The site on uncharacterized protein C1840.07c from Schizosaccharomyces pombe posed a mixed chemical problem. It consisted mostly of loops, with aromatic and aliphatic side chains lying among charged ones, so a binder had to cover greasy surface without burying polar groups unpaired. Every structure and every effect on binding described here was computed rather than measured.

Target sequence: YFNVNQLFDHEFIKVFPNFKGNVEAKIKYPTVVYAIGDIHGDFPNALDVLSAAGVVSPVFPHEWTAGNATLVQTGDVVDRGPDTRKLFRWFNDLHKQAEKHGGRVVRLLGNHEFMNAKGDWRYVHPGDKASYPEPSEENRIIDWGHSGEIGNLLLSEYNVTYKDNTTGSHFMHAGLSPEWAYREETVNELGKELLSHFMSREKIPEYLEDFWAIEGPMWYRGLAQLSEEEACEVALNVTKTLNVNRLVMGHTPQFHGIVSRCEGRILLIDTGLCSAYAGERAVLRISQNDTDSIVEAVYRGKIVKL

Starting minibinder, 120 residues: SPEAAMLLNLIQLIYELIYFVERAKRLIKQGKYDEAEYVLELVEEQVRFLKEEAEKLRKEGHEEAAKRVEEVAKKLKELIKELKELLEKGDYEEAIELLRKMLELIRKLAEEIYKLAREE

The two are predicted to dock like this:
């Protein structure tokens, strides 16, 4: 457990200025939820922004420092970068550490996880493949299958959506159309069924075709790409259907930082942080008390109110 | 359906192309020219993948969509060649304008393919 008094050490604060801000937020707002978007195999960049936000230690072995907070990772951990296995193991370890403090790490499925499970490796980085002993491709197939370390984590620890009732926030990778918001209670089970079919290299069953379609839960970009007016109409419908205050999603990159739309009902947190995209590196922070919430984008060296 | 899956793969390729072209433009504006050159190699790779998907579309009977994708891929290849010449000469403002033209072309293709994928 991280000692709060050590957060005010002058040397430590100089290196990680956002730690002081986190302590102040926790005193005034006892519930804190962080969210990080698409990582795409880039451990150094994920570490940089998560440590800057005070979620993990900047010092090896980079353990949990967020106390009883929740961290939501909204999928697309794999592809483009080399550190896939390291990242899956790290977030699993962080979750175990967080639980000892009353916190948690919520891990969500991105469309790139489904693609890897089905054998679509067009975006897999050579360093990811090379992380496996030879025969590396065969061992990676096993790892992403029903018997593999990653495959088992995806089937047992990952969901498509997460609803945080304390902050009134709904998290997922891509987004829900109004049709899929109406069916939200089915989404996590359908996602697990699709993932299992993909790991078995089975044809998509007919009842799952709309789930995997361009406007289904793993692909829908409307909340990010529709006009402000149209997106807000969707968000008003979806937030009402789900009984939440805000929708948080990755998937559609915002290279200049976290974007808020529709008076904060839409939060776009994929900032293209991996080196392949080289977008801004940001973490969403939602701080909540009985009457109020503060929603912020945390960057290295600054915090922006959303 | 097999057609819906193919169009989904295609729209993902087109969005990745948009992301890399935006990144190259941003890098050039920042004066990070070596990094921009690397990203342009990723753009060329995505254009090759577009041509491969066009062949798959044709085999599945989507001749009009295949032709449209091929036209855009050919135009992008020409624009990338011109872009490399501009960067070699240090004509960075012209390179940025060319990248904007590339984005307009790619975004239009994305809209066309998205409509087809939605209808499937």
């Amino acid at each position: 457990y991280f000692n709060v008094n050590q957060l005010f050490d002058h040397e430590f604060i100089k290196v990680f200025p956002n730690f002081k801000g986190n302590v102040e937020a926790k005193i005034k707002y006892p519930t804190v939820v962080y969210a990080i978007g698409d990582i795409h195999g880039d451990f150094p960049n994920a570490l940089d922004v998560l440590s800057a936000a005070g979620v993990v230690s900047p010092v090896f072995p980079h353990e949990w420092t967020a106390g009883n907070a929740t961290l939501v990772q909204t999928g697309d951990v794999v592809d483009r970068g080399p550190d896939t296995r390291k990242l899956f193991r790290w977030f699993n370890d962080l979750h175990k550490q967080a639980e000892k403090h009353g916190g948690r790490v919520v891990r969500l499925l991105g469309n790139h996880e489904f693609m890897n499970a089905k054998g679509d490796w067009r975006y897999v980085h050579p360093g990811d493949k090379a992380s496996y002993p030879e025969p590396s491709e065969e061992n990676r197939i096993i790892d992403w299958g029903h018997s593999g370390e990653i495959g088992n984590l995806l089937l047992s620890e990952y969901n498509v959506t997460y609803k945080d009732n304390t902050t009134g926030s709904h998290f997922m990778h891509a987004g829900l159309s109004p049709e899929w918001a109406y069916r939200e209670e089915t989404v996590n089970e359908l996602g697990k069924e699709l993932l299992s079919h993909f790991m078995s290299r089975e044809k998509i069953p007919e009842y799952l075709e709309d789930f995997w379609a361009i406007e289904g839960p793993m692909w829908y970009r409307g909340l990010a790409q529709l006009s402000e007016e149209e997106a807000c109409e969707v968000a008003l419908n979806v937030t009402k259907t789900l009984n939440v205050n805000r929708l948080v999603m990755g998937h559609t990159p915002q290279f200049h930082g976290i974007v808020s739309r529709c008076e904060g009902r839409i939060l776009l947190i994929d900032t293209g942080l991996c080196s392949a995209y080289a977008g801004e590196r940001a973490v969403l922070r939602i701080s909540q008390n009985d009457t109020d919430s503060i929603v912020e984008a945390v960057y290295r060296g600054k915090i922006v109110k959303l | 359906s097999p057609e819906a899956a193919m169009l989904l793969n295609l729209i993902q390729l087109i969005y990745e192309l948009i992301y890399f072209v935006e990144r190259a433009k941003r890098l050039i504006k920042q004066g990070k020219y070596d990094e921009a050159e690397y990203v342009l190699e990723l753009v060329e790779e995505q254009v090759r993948f577009l041509k491969e998907e066009a062949e798959k579309l044709r085999k599945e009977g989507h001749e009009e969509a295949a032709k449209r994708v091929e036209e855009v891929a050919k135009k992008l290849k020409e624009l990338i060649k011109e872009l490399k010449e501009l960067l070699e000469k240090g004509d960075y403002e012209e390179a940025i304008e060319l990248l904007r033209k590339m984005l307009e072309l790619i975004r239009k293709l994305a809209e066309e393919i998205y409509k087809l994928a939605r209808e499937e």

Each variant was compared with the parent, meaning the best design up to that step.

## Step 1: position 23

With R to M at position 23, the binder was predicted to bind far worse. On binder helix 1, the arginine had hydrogen-bonded to the backbone of target Y277 and rested against Y277 and A278. A methionine side chain cannot donate that bond, which may have mattered, but the variant could not be placed reliably. R23 stayed.

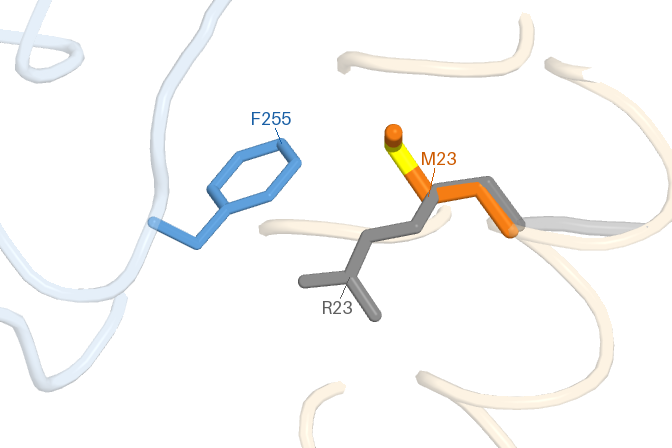
R to M at position 23, with the old binder laid onto the new pose, the old side chain gray, the new one orange and target F255 blue. Dashes in these pictures mark polar contacts in a single prediction; the discussion ignores those that don't recur across predictions.

## Step 2: position 5

For A to D at position 5, modelled binding stayed about where it was. The helix 1 alanine had no consistent partner, while aspartate formed a salt bridge with target K118 and a hydrogen bond to target W212. The cost of desolvating a carboxylate may have offset both. The parent was kept.

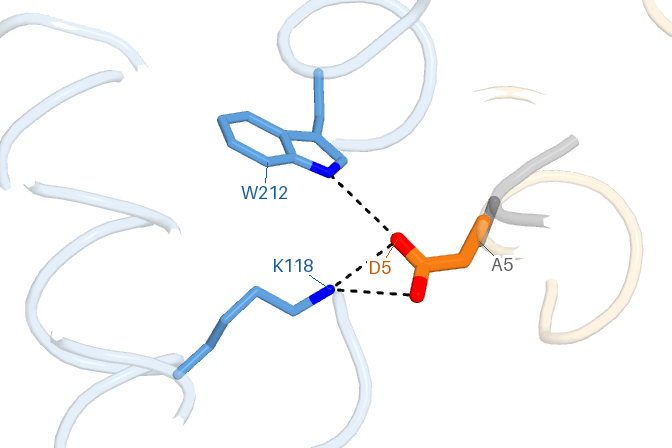
A to D at position 5, with target K118 and W212.

## Step 3: position 5

The affinity of the variant with A to E at position 5 was estimated to be slightly higher than the parent's. Glutamate also paired with target K118, where alanine had offered nothing. Since aspartate had made that bridge without benefit, the longer side chain perhaps reached it more comfortably. This variant became the parent.

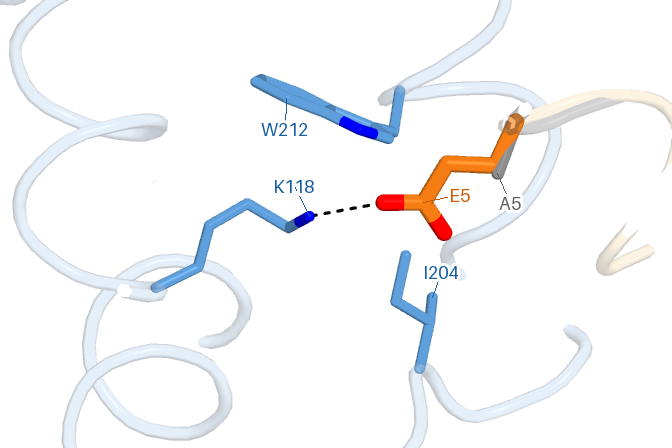
A to E at position 5, with target K118, I204 and W212.

## Step 4: position 20

F to W at position 20 was a large predicted regression. The helix 1 phenylalanine had lain against target R80 and Y277, whereas the tryptophan variant had no trustworthy binding orientation. The larger indole may not have fitted there, and the mutation was dropped.

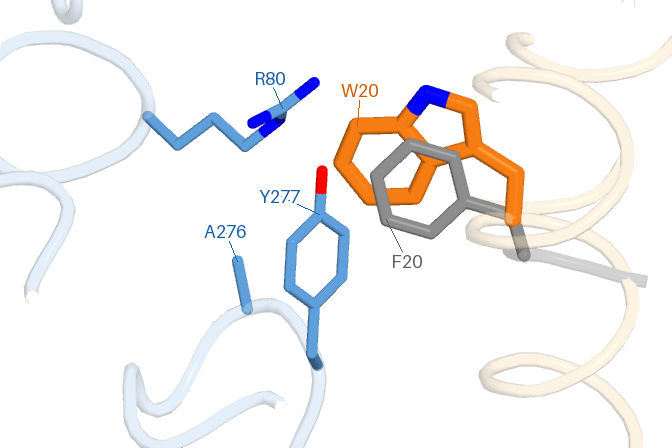
F to W at position 20, with target R80, A276 and Y277.

## Step 5: positions 19 and 20

Tested together, Y to A at position 19 and F to Y at position 20 came out far ahead in the predictions. On helix 1, binder Y19 had hydrogen-bonded to target R221 and touched P253 and F255. Alanine instead sat against target F255 and Y277, while binder Y20 kept its predecessor's contact with Y277 but not R80.

Nearby, binder E22 met target F255 and binder R26 bonded to the backbone of target A278, although binder E5 lost its salt bridge. A smaller residue at 19 plausibly let the helix settle against these loops, but neither mutation was tested alone. Both were carried forward.

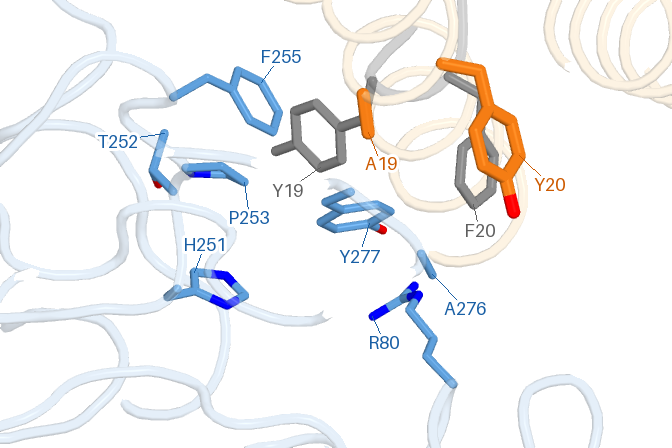
Y to A at position 19 and F to Y at position 20, with target residues including R80, P253, F255 and Y277.

## Step 6: position 15

Modelled with the target, the variant with Y to V at position 15 seemed a much weaker binder. This helix 1 position still touched target R221, but binder Q12, E16 and A19 lost their packing against target M115, Y277 and F255, respectively. Short, branched valine may have seated the helix differently, and contacts gained elsewhere apparently did not compensate. Y15 stayed.

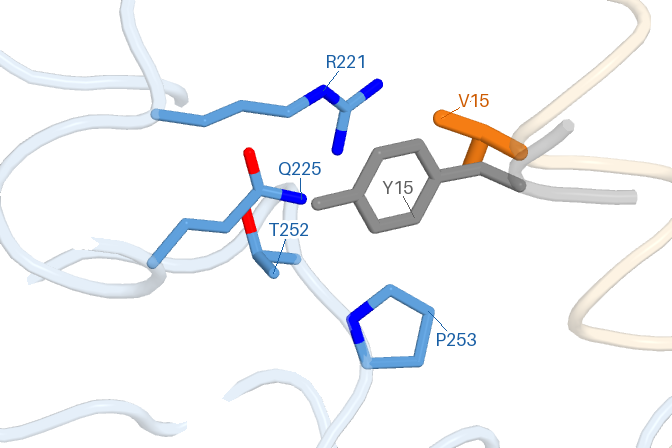
Y to V at position 15, with target R221, Q225, T252 and P253.

## Step 7: position 12

With Q to Y at position 12, the binder was expected to bind far worse. The glutamine, on helix 1, had nestled against target M115 and W219. A rigid ring may have been too bulky, though the resulting complex was too uncertain to interpret. The parent was unchanged.

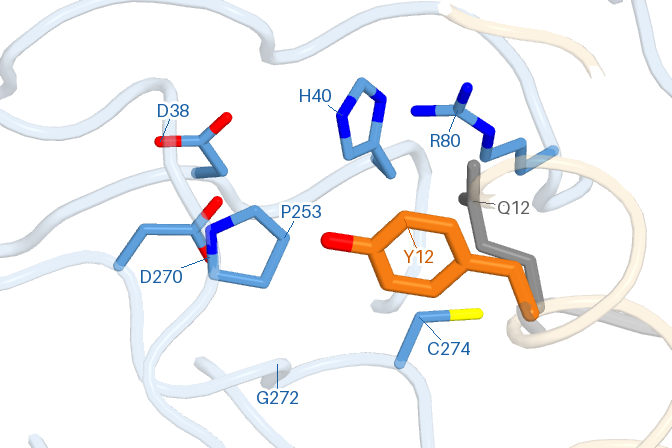
Q to Y at position 12, with the old binder laid onto the new pose and target residues including D38, H40 and R80.

## Step 8: position 12

When it came to Q to F at position 12, computed binding got much worse. Phenylalanine kept target M115 and W219 and added H112, R122 and Y123, so lack of contact was not the explanation. As with tyrosine, the ring may have crowded a partly polar pocket better suited to flexible glutamine. Q12 was retained.

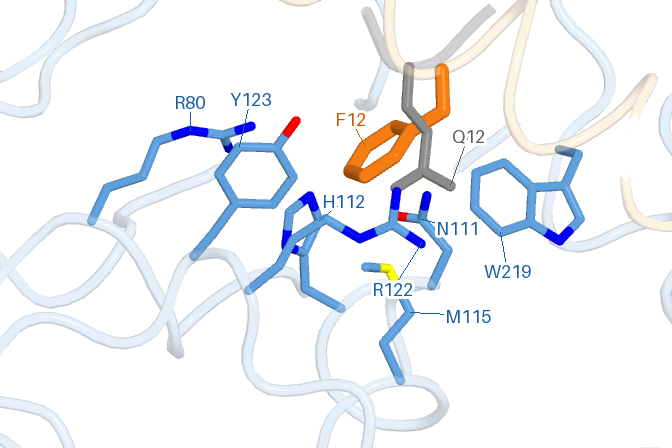
Q to F at position 12, with target residues including H112, M115, R122, Y123 and W219.

## Step 9: positions 9 and 15

With N to F at position 9 and Y to E at position 15, estimated affinity was far below the parent's. On helix 1, position 9 traded a hydrogen bond to target R122 for packing against M115, R122 and W219. Position 15 stopped leaning on target R221 and hydrogen-bonded to Q225. Losing the tyrosine ring could explain both this and the valine result, but either mutation might have been responsible. Neither was kept.

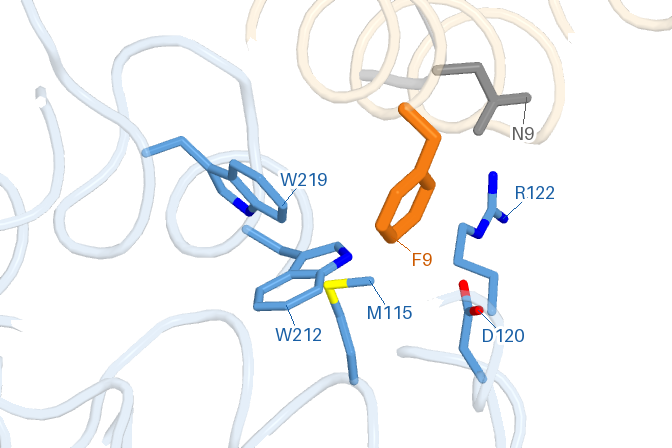
N to F at position 9, with target residues including M115, R122 and W219.

## Step 10: positions 15 and 114

Y to K at position 15 with Y to D at position 114 was a large computed setback. Binder Y15 had touched target R221, while binder Y114, on helix 4, had covered target I214, R221 and Q225 and hydrogen-bonded to R221. Neither replacement held a lasting contact, and the binder adopted a different pose. Removing both rings probably cost it an anchor, and the pair was discarded.

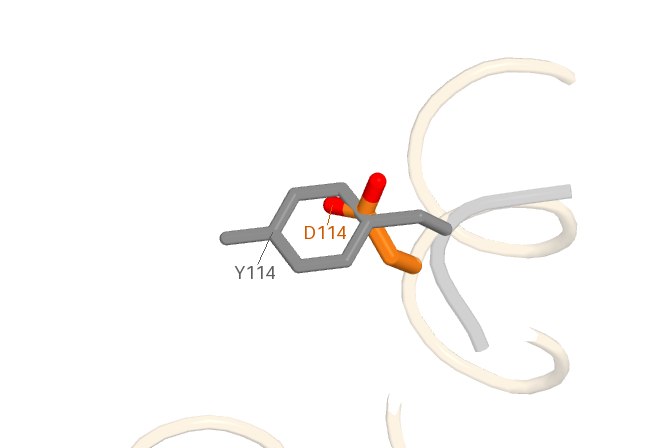
Y to D at position 114, with the old binder laid onto the new pose and no target residue near enough to draw.

## Step 11: position 111

E to L at position 111 was predicted to come out ahead of the parent. The helix 4 glutamate had only grazed target Q225, whereas leucine packed against both Q225 and L226. Binder Y15 also gained target T252, while binder R23 lost A278. A nonpolar side chain likely suited the target's leucine better than a charge did. This became the parent.

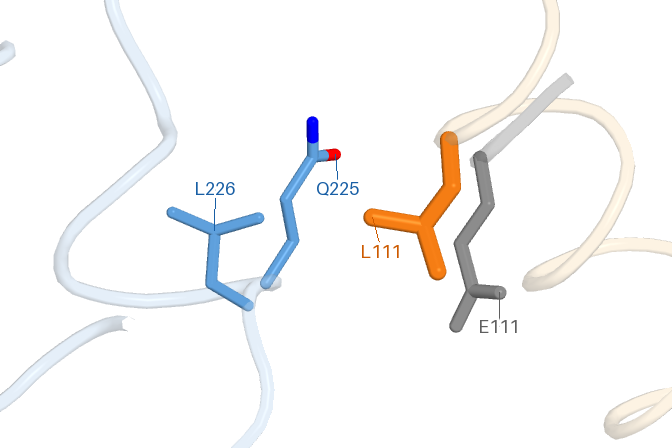
E to L at position 111, with target Q225 and L226.

## Step 12: positions 16 and 26

The variant with E to W at position 16 and R to V at position 26 looked far weaker when modelled. On helix 1, binder E16 had formed a salt bridge with target R80 and a hydrogen bond to Y277. Tryptophan lost both, lying among target H40, R80, H112 and Y123 and bonding to H112.

Binder R26 had touched target F255 and H256 and bonded to the Y277 backbone, but valine reached only A278. The pose shifted too. The lost polar pairings were a plausible cause, although the two effects could not be separated. The parent stood.

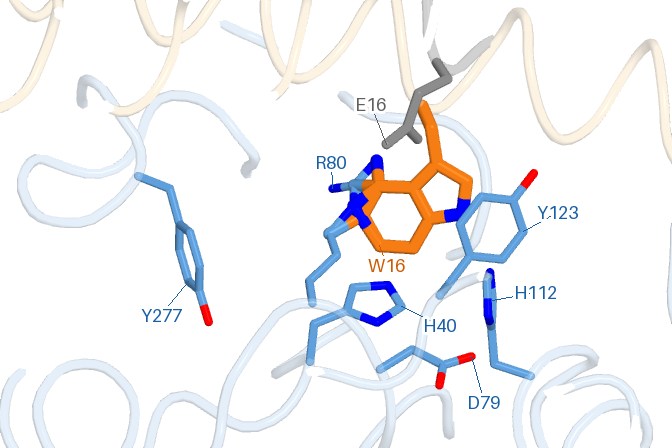
E to W at position 16, with target residues including H40, R80, H112, Y123 and Y277.

## Step 13: position 114

With Y to W at position 114, the binder was predicted to bind about equally well. Tryptophan kept target I214 and Q225 and spread onto E215, Y220, G222 and L226. It hydrogen-bonded to target E215 but gave up tyrosine's bonds to R221 and the W219 backbone. The gains and losses seemingly cancelled, and Y114 stayed.

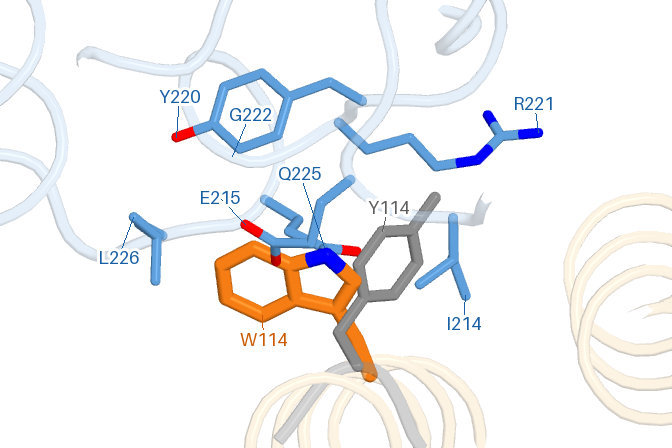
Y to W at position 114, with target residues including I214, E215, R221 and L226.

## Step 14: positions 7 and 11

For L to I at position 7 with I to L at position 11, computed binding hardly moved. Before and after, position 7 only brushed target I214 and position 11 rested on it. These helix 1 swaps preserved size and hydrophobicity, which probably explained the tolerance. They were not carried forward.

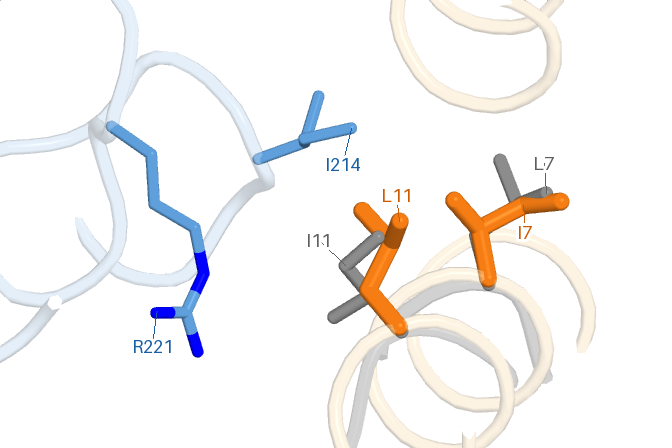
L to I at position 7 and I to L at position 11, with target I214 and R221.

## What the target wanted

The best design came from step 11 and ranked far above the start, with a confidently predicted interface. It carried A to E at position 5, Y to A at position 19, F to Y at position 20 and E to L at position 111.

Final sequence: SPEAEMLLNLIQLIYELIAYVERAKRLIKQGKYDEAEYVLELVEEQVRFLKEEAEKLRKEGHEEAAKRVEEVAKKLKELIKELKELLEKGDYEEAIELLRKMLELIRKLALEIYKLAREE

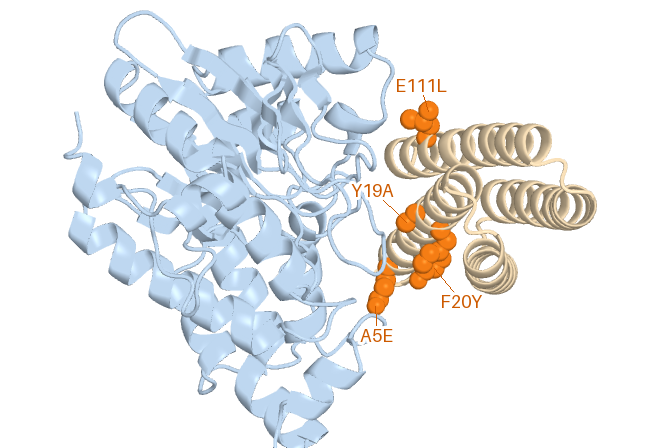
The final complex, with the target pale blue, the binder pale orange and side chains that differ from the start as orange spheres.

Along binder helix 1, the predictions favored aliphatic residues at 8 and 11 against target I214, glutamine at 12 beside target M115 and W219, and tyrosine at 15 on target R221. Alanine at 19 and tyrosine at 20 were favored as a pair, and glutamate at 5 only slightly. Binder N9, E16 and R26 supplied polar links to target R122, R80 and the Y277 backbone, respectively, though none was mutated alone. On helix 4, the predictions favored leucine at 111 against target L226 and a large aromatic at 114, with binder R118 pairing with target E215.

The predictions argued against aromatic rings at 12, valine at 15, tryptophan at 20 and methionine at 23, and against replacing both Y15 and Y114 with charged residues. They favored side chains matched to the local shape and polarity, since an added salt bridge or broader contact did not reliably help.